User: The target is the HicB-like antitoxin of toxin-antitoxin system domain-containing protein from the Terrabacteria group.

Target sequence: MKIKALIWQEDDVWCGSVPALPGCHTWASSYEELLEMLADAVQGWLEVASEQQEVTPEKQVIELSL

Starting antibody Fv, each chain numbered sequentially: VH: QVQLVQSGAEVKKPGSSVKVSCKASGGTLRYYAISWVRQAPGQGLEWMGGIVPRYGRINYAQKFQGRVTITADESTSTAYMELSSLRSEDTAVYYCARSFNHLHPSGAELDVWGQGTLVTVSS VL: AIRMTQSPSSVSASVGDRVTITCRASQGFRMFTAWYQQKPGRAPKLLISTASTLQSGVPSRFSGGGSGRGFTLTISSLQLEDFATYYCQQDYPDVSTFGQGTKVEIK

In silico complex, binder last:
């Protein structure tokens, strides 16, 4: 599964954000480090979002492998 | 719903230290940085420093370097800020606040704030 | 050290007025910025993040703009509950900085 990110440089710093995931952004000192940090940030963002699920007797929580 | 609950108000003498706690309830700190922000009476907000509890990464604002110590215990979801060598101008409300920022000890987008802790420094 | 200059430092306005607050940094910005509202005796409340992203539960009359060294908060039609102090913030690598605040007062 792939997700799009916006990346740019500010001074000597590489910045990135993931528009589909509000607030999912980070920065790093190199392009390669930024890519690793963005991937980790996406995973963390999704993990935090999934823990906020509202569960009722009519609805089931399942996990999907993607 | 995540809440940040801070320790109670304190009255301190000049030259002493204060340690304020900030406990997260209803959520995790795993992917968050915790910032400490103070506000003197009638003044603006002042960032003091921050920590990433998961990795123990810390940074301090230059103004407070050498007087402030920020720590965290991820297992109890609690962060701490200690300010030493207190002066009357350190009288302020001290806030903790979180941002989604798992590797950097600073961050904008402080989406949840503690209730604030009044520290009064008087002789 | 990075300084954030917020203008105006105060504004006297009436219900229904349009209010614009500007924040400028002494050095280049990262796109990780925020605007906060604070009422007396309360903790600040995040309104807008990353220049223009409105937080959940914040009225649409609040909007953000700008980039680089300057960014803005606009209240398109001021309401009674909007009388408060507003702060900008930027996140620069390893340091966060607030503007000095703008007090929006009833005329």
């Amino acid at each position: 599964m792939k997700i799009k990110a916006l990346i740019w440089q500010e001074d000597d710093v590489w910045c990135g954000s993931v528009p589909a995931l509000p607030g999912c952004h980070t920065w790093a000192s190199s392009y390669e480090e930024l890519l690793e940090m963005l991937a980790d940030a996406v995973q963390g963002w999704l993990e935090v979002a999934s823990e906020q699920q509202e569960v009722t007797p009519e609805k089931q929580v399942i996990e999907l492998s993607l | 719903q995540v809440q940040l609950v801070q320790s109670g108000a304190e009255v301190k003498k000049p030259g002493s230290s204060v340690k304020v706690s900030c406990k997260a309830s209803g959520g995790t700190l795993r992917y968050y940085a915790i910032s400490w922000v103070r506000q003197a009476p009638g003044q603006g907000l002042e960032w003091m420093g921050g920590i990433v509890p998961r990795y123990g990464r810390i940074n301090y604002a230059q103004k407070f370097q050498g007087r402030v110590t920020i720590t965290a215990d991820e297992s109890t979801s609690t962060a701490y800020m200690e300010l030493s060598s207190l002066r009357s101008e350190d009288t302020a409300v001290y806030y903790c606040a979180r941002s989604f920022n798992h590797l950097h000890p600073s961050g904008a987008e402080l989406d949840v704030w503690g209730q604030g802790t009044l520290v009064t420094v008087s002789s | 050290a990075i300084r954030m200059t917020q203008s105006p430092s105060s504004v006297s306005a009436s219900v229904g007025d349009r209010v614009t607050i500007t924040c400028r940094a002494s050095q280049g910005f990262r796109m990780f910025t925020a605007w906060y509202q604070q009422k007396p005796g309360r903790a600040p409340k995040l309104l807008i993040s990353t220049a223009s992203t409105l937080q959940s539960g914040v009225p649409s009359r609040f909007s953000g703009g700008g980039s680089g060294r300057g960014f803005t908060l606009t209240i398109s039609s001021l309401q009674l509950e909007d009388f408060a102090t507003y702060y900008c913030q930027q996140d620069y690598p390893d340091v966060s900085t607030f503007g000095q605040g703008t007090k929006v007062e009833i005329k």

None of these binders has been made or assayed, so every structure and outcome is a prediction.

What does heavy-chain E109D with light-chain M31F do?

Reply: E109 hydrogen-bonds to target H25, and M31 grazes target W8. The predicted effect is positive, making this variant the baseline. D109 only brushes H25, but F31 packs against target W8, S17 and H25. Light-chain F29 gains target C15 and W27, and light-chain R30 gains a backbone hydrogen bond to target E10. The aromatic ring may seat this loop better, though neither mutation is isolated.

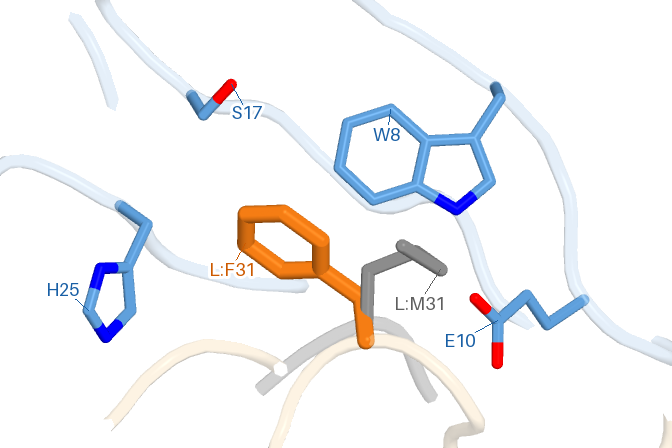
Light-chain M31F near target W8, E10, S17 and H25, with the old side chain gray, the new orange and the target blue. Dashes in these pictures mark polar contacts in a single prediction; the description keeps to bonds found in a majority of the models.

User: And heavy-chain L103I with light-chain P93V/S96T?

Reply: L103 rests on target M37 and P93 on target W27, while S96 has no steady partner. The variant is predicted to stabilize the complex and becomes the baseline. The new residues make the same contacts, leaving the gain unexplained.

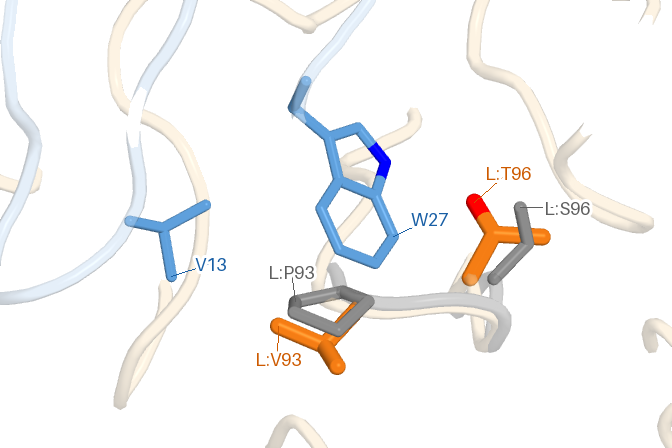
Light-chain P93V/S96T with target V13 and W27.

User: How about light-chain R30Y/T50S?

Reply: R30 has its backbone bond to target E10, and T50 packs against target H25. The predicted effect is negative, so the baseline stays. Y30 has no lasting contact, S50 only skims H25, and light-chain F29 and F32 lose target W27 and W8, respectively. Arginine may suit the acidic surroundings better, and serine lacks threonine's methyl group for packing.

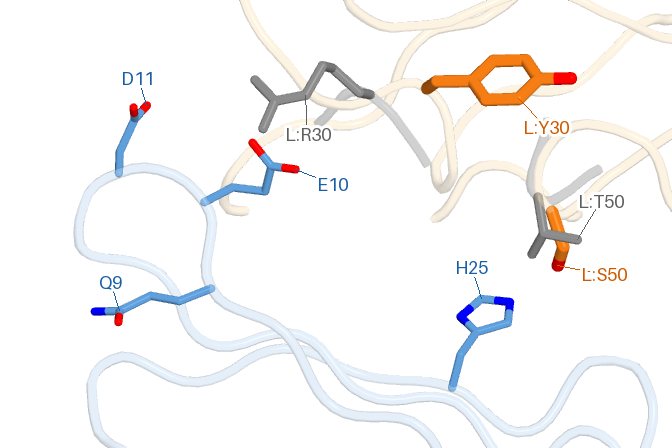
Light-chain R30Y/T50S beside target Q9, E10, D11 and H25.

User: What happens with heavy-chain F100L/H102N and light-chain D94L?

Reply: F100 sits against target C24, G44 and W45. H102 packs on target M37, D40 and A41, bonding to the M37 backbone, and D94 touches target W27. This combination is predicted to destabilize the complex greatly and is dropped. No reliable binding arrangement emerges. Losing rings against the target's helical surface may matter, but the mutations cannot be separated.

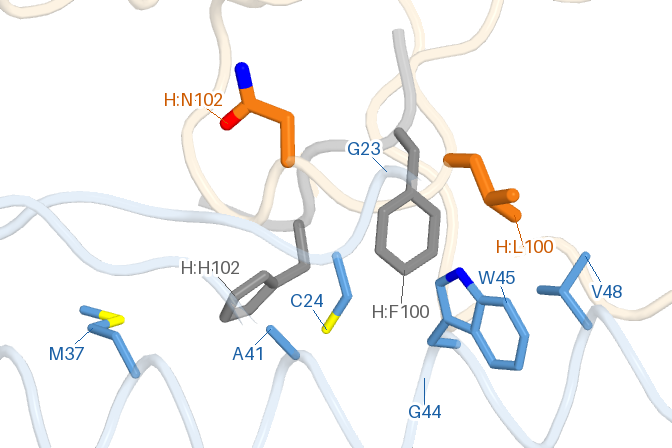
Heavy-chain F100L/H102N with target residues including C24, M37, A41 and W45.

User: What about light-chain F31I/T96S?

Reply: In the baseline, F31 packs on target W8 and T96 makes no steady contact. The predicted effect is negative, and the baseline stands. I31 still reaches W8, but light-chain F29 leaves target W27. Hydrogen bonds from light-chain R30 to target E10 and heavy-chain D109 to target H25 also disappear. A branched side chain may support the loop less well than phenylalanine.

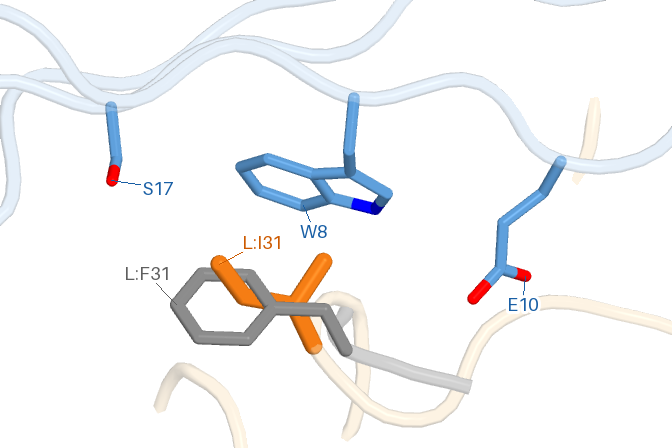
Light-chain F31I near target W8, E10 and S17.

User: How does light-chain F29V/F32S/V93M fare?

Reply: F29 covers target E10, V13, C15 and W27, F32 covers target W8, C15, H25, T26 and W27, and V93 also meets W27. The predicted effect is strongly negative, so these are discarded. The binder has no dependable placement, plausibly because valine and serine are too small to cover the target's strands.

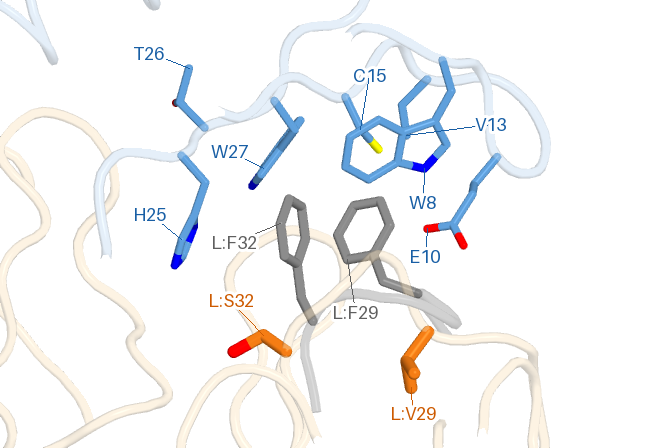
Light-chain F29V/F32S with target residues including W8, C15, H25 and W27.

User: And light-chain F31I/V93P?

Reply: These positions touch target W8 and W27, respectively. Together the mutations are predicted to destabilize the complex substantially, and neither is kept. P93 retains W27, but I31 moves to target V13, C15 and W27. Light-chain F29 trades C15 and W27 for target D11, and light-chain R30 loses its bond to target E10. The loop appears to slip out of register.

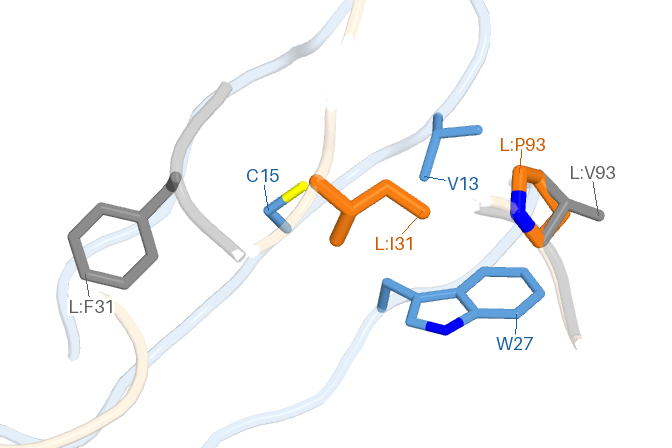
Light-chain F31I/V93P with target V13, C15 and W27, the old binder overlaid on the new pose.

User: What of heavy-chain H104V with light-chain F29W?

Reply: H104 packs on target W27 and M37 and hydrogen-bonds to target T26 and the W27 backbone. F29 lies across target E10, V13, C15 and W27. A large negative effect is predicted, so the baseline holds. No trustworthy pose results. Valine cannot make histidine's side-chain hydrogen bonds, and tryptophan may crowd its site.

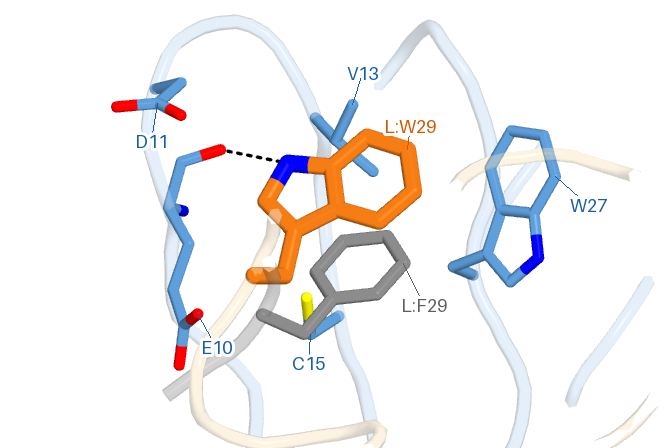
Light-chain F29W with target E10, D11, V13, C15 and W27.

User: Suppose the mutations are light-chain F29W/R30L?

Reply: F29 occupies that same patch, with R30 bonded to target E10. This pair is predicted to destabilize the complex and is set aside. W29 keeps target E10, V13 and W27 but misses C15, L30 has no steady contact, and light-chain F32 loses target W8 and T26. Since tryptophan can be accommodated here, H104V probably contributes to the previous variant's larger loss.

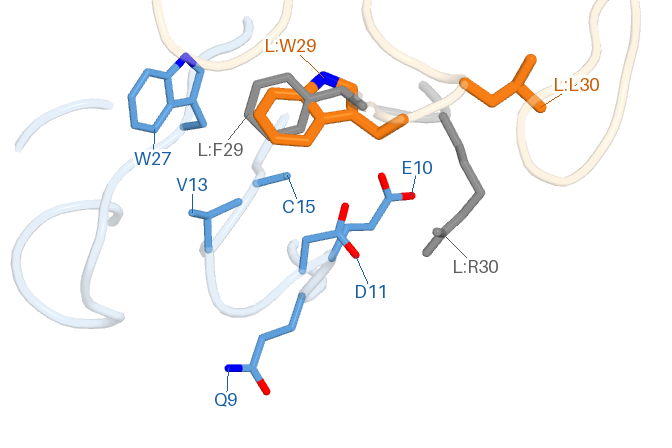
Light-chain F29W/R30L with target residues including E10, V13, C15 and W27.

User: What does heavy-chain H102Y with light-chain R30H do?

Reply: H102 contacts target M37, D40 and A41, and R30 bonds to target E10. The predicted effect is sharply negative, leaving the baseline in place. Y102 gives up M37, reaches target G44 and bonds to the D40 backbone. H30 has no stable partner, and heavy-chain D109 loses its bond to target H25. Tyrosine may be too long here, although every variant replacing R30 also loses the E10 bond.

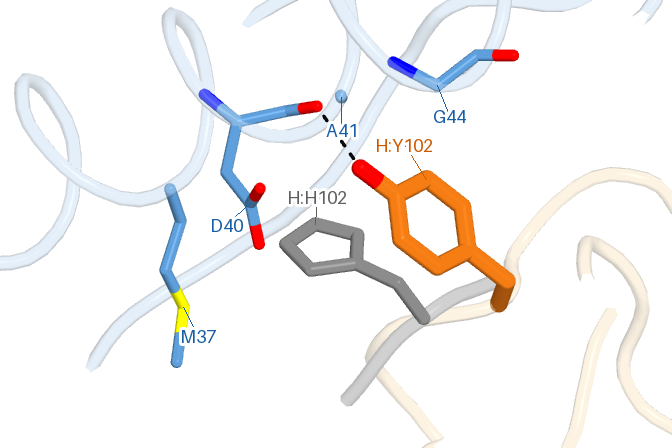
Heavy-chain H102Y against target M37, D40, A41 and G44.

User: How about heavy-chain Y55R/I103Y?

Reply: Y55 grazes target D40, and I103 packs on target M37. This variant is predicted to stabilize the complex and takes over as the baseline. R55 forms a salt bridge with D40, while Y103 stays on M37. Charge pairing is a likely reason, though the tyrosine may also contribute.

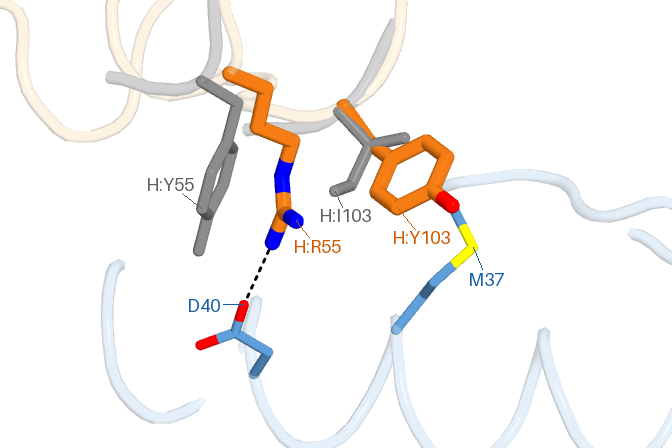
Heavy-chain Y55R/I103Y beside target M37 and D40.

User: And light-chain Y92F/D94W?

Reply: Y92 hydrogen-bonds to target D11, and D94 lies against target W27. The predicted effect is heavily negative, so neither carries forward. F92 has no steady contact, and W94 only brushes W27. Removing the hydroxyl probably costs the D11 bond, while the bulky tryptophan seems to offer little packing in return.

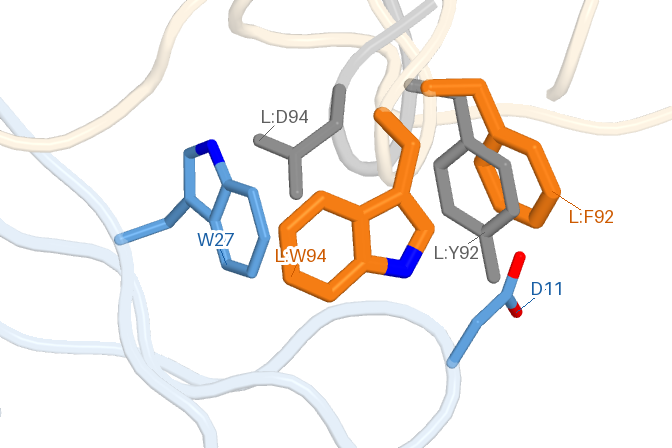
Light-chain Y92F/D94W with target D11 and W27.

User: What about heavy-chain Y103H with light-chain V93L?

Reply: Y103 rests on target M37 and V93 on target W27. The predicted effect is about neutral, and the baseline is retained. Both contacts survive. H103 adds a hydrogen bond to target D40, while heavy-chain F100 loses target C24, perhaps offsetting it.

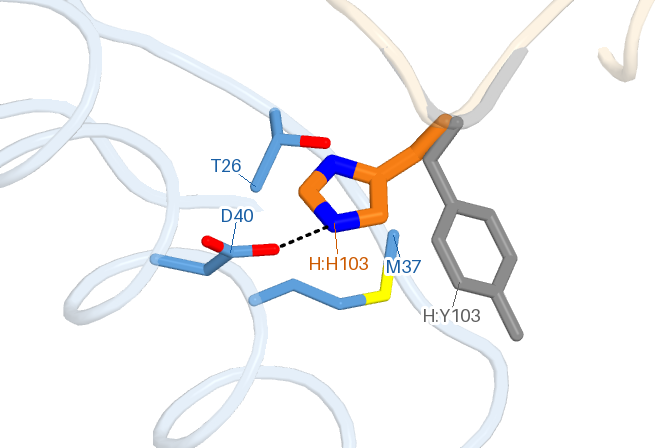
Heavy-chain Y103H near target T26, M37 and D40.

User: How does heavy-chain Y32I/Y103W with light-chain F31L fare?

Reply: These residues pack on target V48, M37 and W8, respectively. The variant is predicted to destabilize the complex severely and is dropped. The pose shifts, with I32 only grazing V48 and L31 moving to target E10, V13, C15 and W27. W103 keeps M37 and bonds to target D40, but heavy-chain Y31 and D109 lose their bonds to target E47 and H25. Smaller side chains at the interface's ends may let the binder slide.

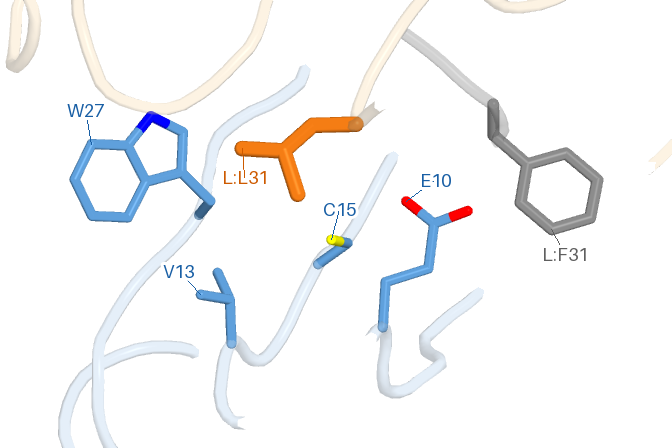
Light-chain F31L with target E10, V13, C15 and W27, the old binder overlaid on the new pose.

User: And heavy-chain Y31N/D109Y with light-chain F31W?

Reply: Y31 packs along target G44, E47 and V48 and bonds to E47. D109 bonds to target H25, and F31 meets target W8. A large negative effect is predicted, so the baseline remains. The binder's position becomes uncertain. Asparagine may cover too little helix, or the larger rings may crowd the interface.

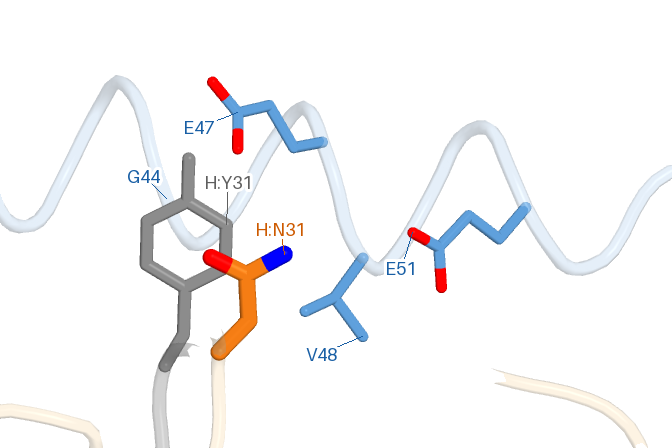
Heavy-chain Y31N with target G44, E47, V48 and E51.

User: What happens with light-chain F29Y/F31I?

Reply: F29 spans target E10, V13, C15 and W27, and F31 touches target W8. The predicted effect is negative, and the pair is not kept. Y29 contacts only target E10 and D11, I31 moves onto C15 and W27, and light-chain R30 loses its E10 bond. The added hydroxyl may favor the acidic edge, but F31I accompanies a similar slip without it.

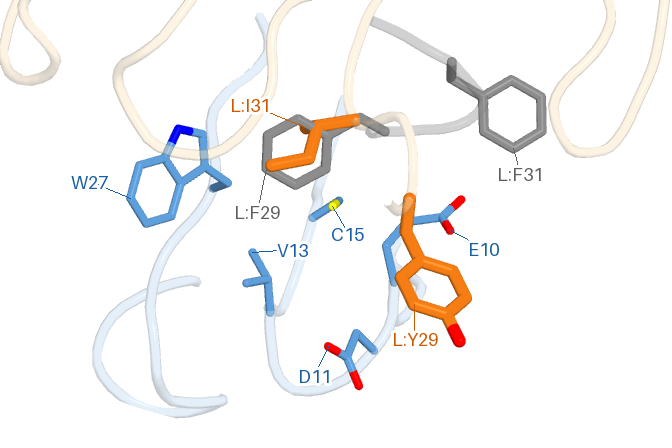
Light-chain F29Y/F31I with target E10, D11, V13, C15 and W27, the old binder overlaid on the new pose.

User: Which design is best overall, and what does this target want?

Reply: The best carries heavy-chain Y55R/L103Y/E109D and light-chain M31F/P93V/S96T. It is predicted to stabilize the complex far more than the start, with moderate confidence in the interface.

Final sequence: VH: QVQLVQSGAEVKKPGSSVKVSCKASGGTLRYYAISWVRQAPGQGLEWMGGIVPRRGRINYAQKFQGRVTITADESTSTAYMELSSLRSEDTAVYYCARSFNHYHPSGADLDVWGQGTLVTVSS VL: AIRMTQSPSSVSASVGDRVTITCRASQGFRFFTAWYQQKPGRAPKLLISTASTLQSGVPSRFSGGGSGRGFTLTISSLQLEDFATYYCQQDYVDVTTFGQGTKVEIK

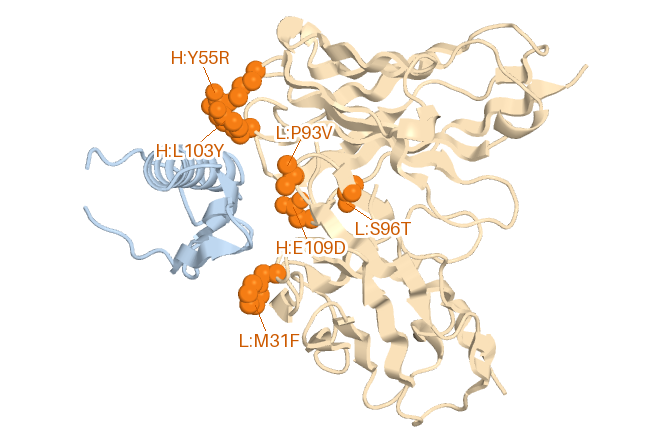
The final complex, with the target pale blue, the binder pale orange and side chains that differ from the start as orange spheres.

Although mutations are never isolated, the predictions favor phenylalanines at light-chain 29, 31 and 32, covering target W8, V13, C15 and W27. At the acidic edge, they favor light-chain R30 by target E10 and Y92 bonding to target D11. Light-chain V93 and D94 flank target W27, while light-chain T50 and heavy-chain D109 meet target H25.

On the helical side, they favor rings at heavy-chain Y31, Y32 and F100 over target G44, W45 and V48, and heavy-chain R54 and R55 pairing with target D40. Heavy-chain H102 and H104 supply compact rings that hydrogen-bond to target D40 and the W27 backbone. Heavy-chain 103 looks more flexible, with every residue tried reaching target M37.

The predictions argue against shrinking or enlarging the light-chain phenylalanines, replacing light-chain R30, or giving up the hydrogen-bonding groups of light-chain Y92 and heavy-chain H104.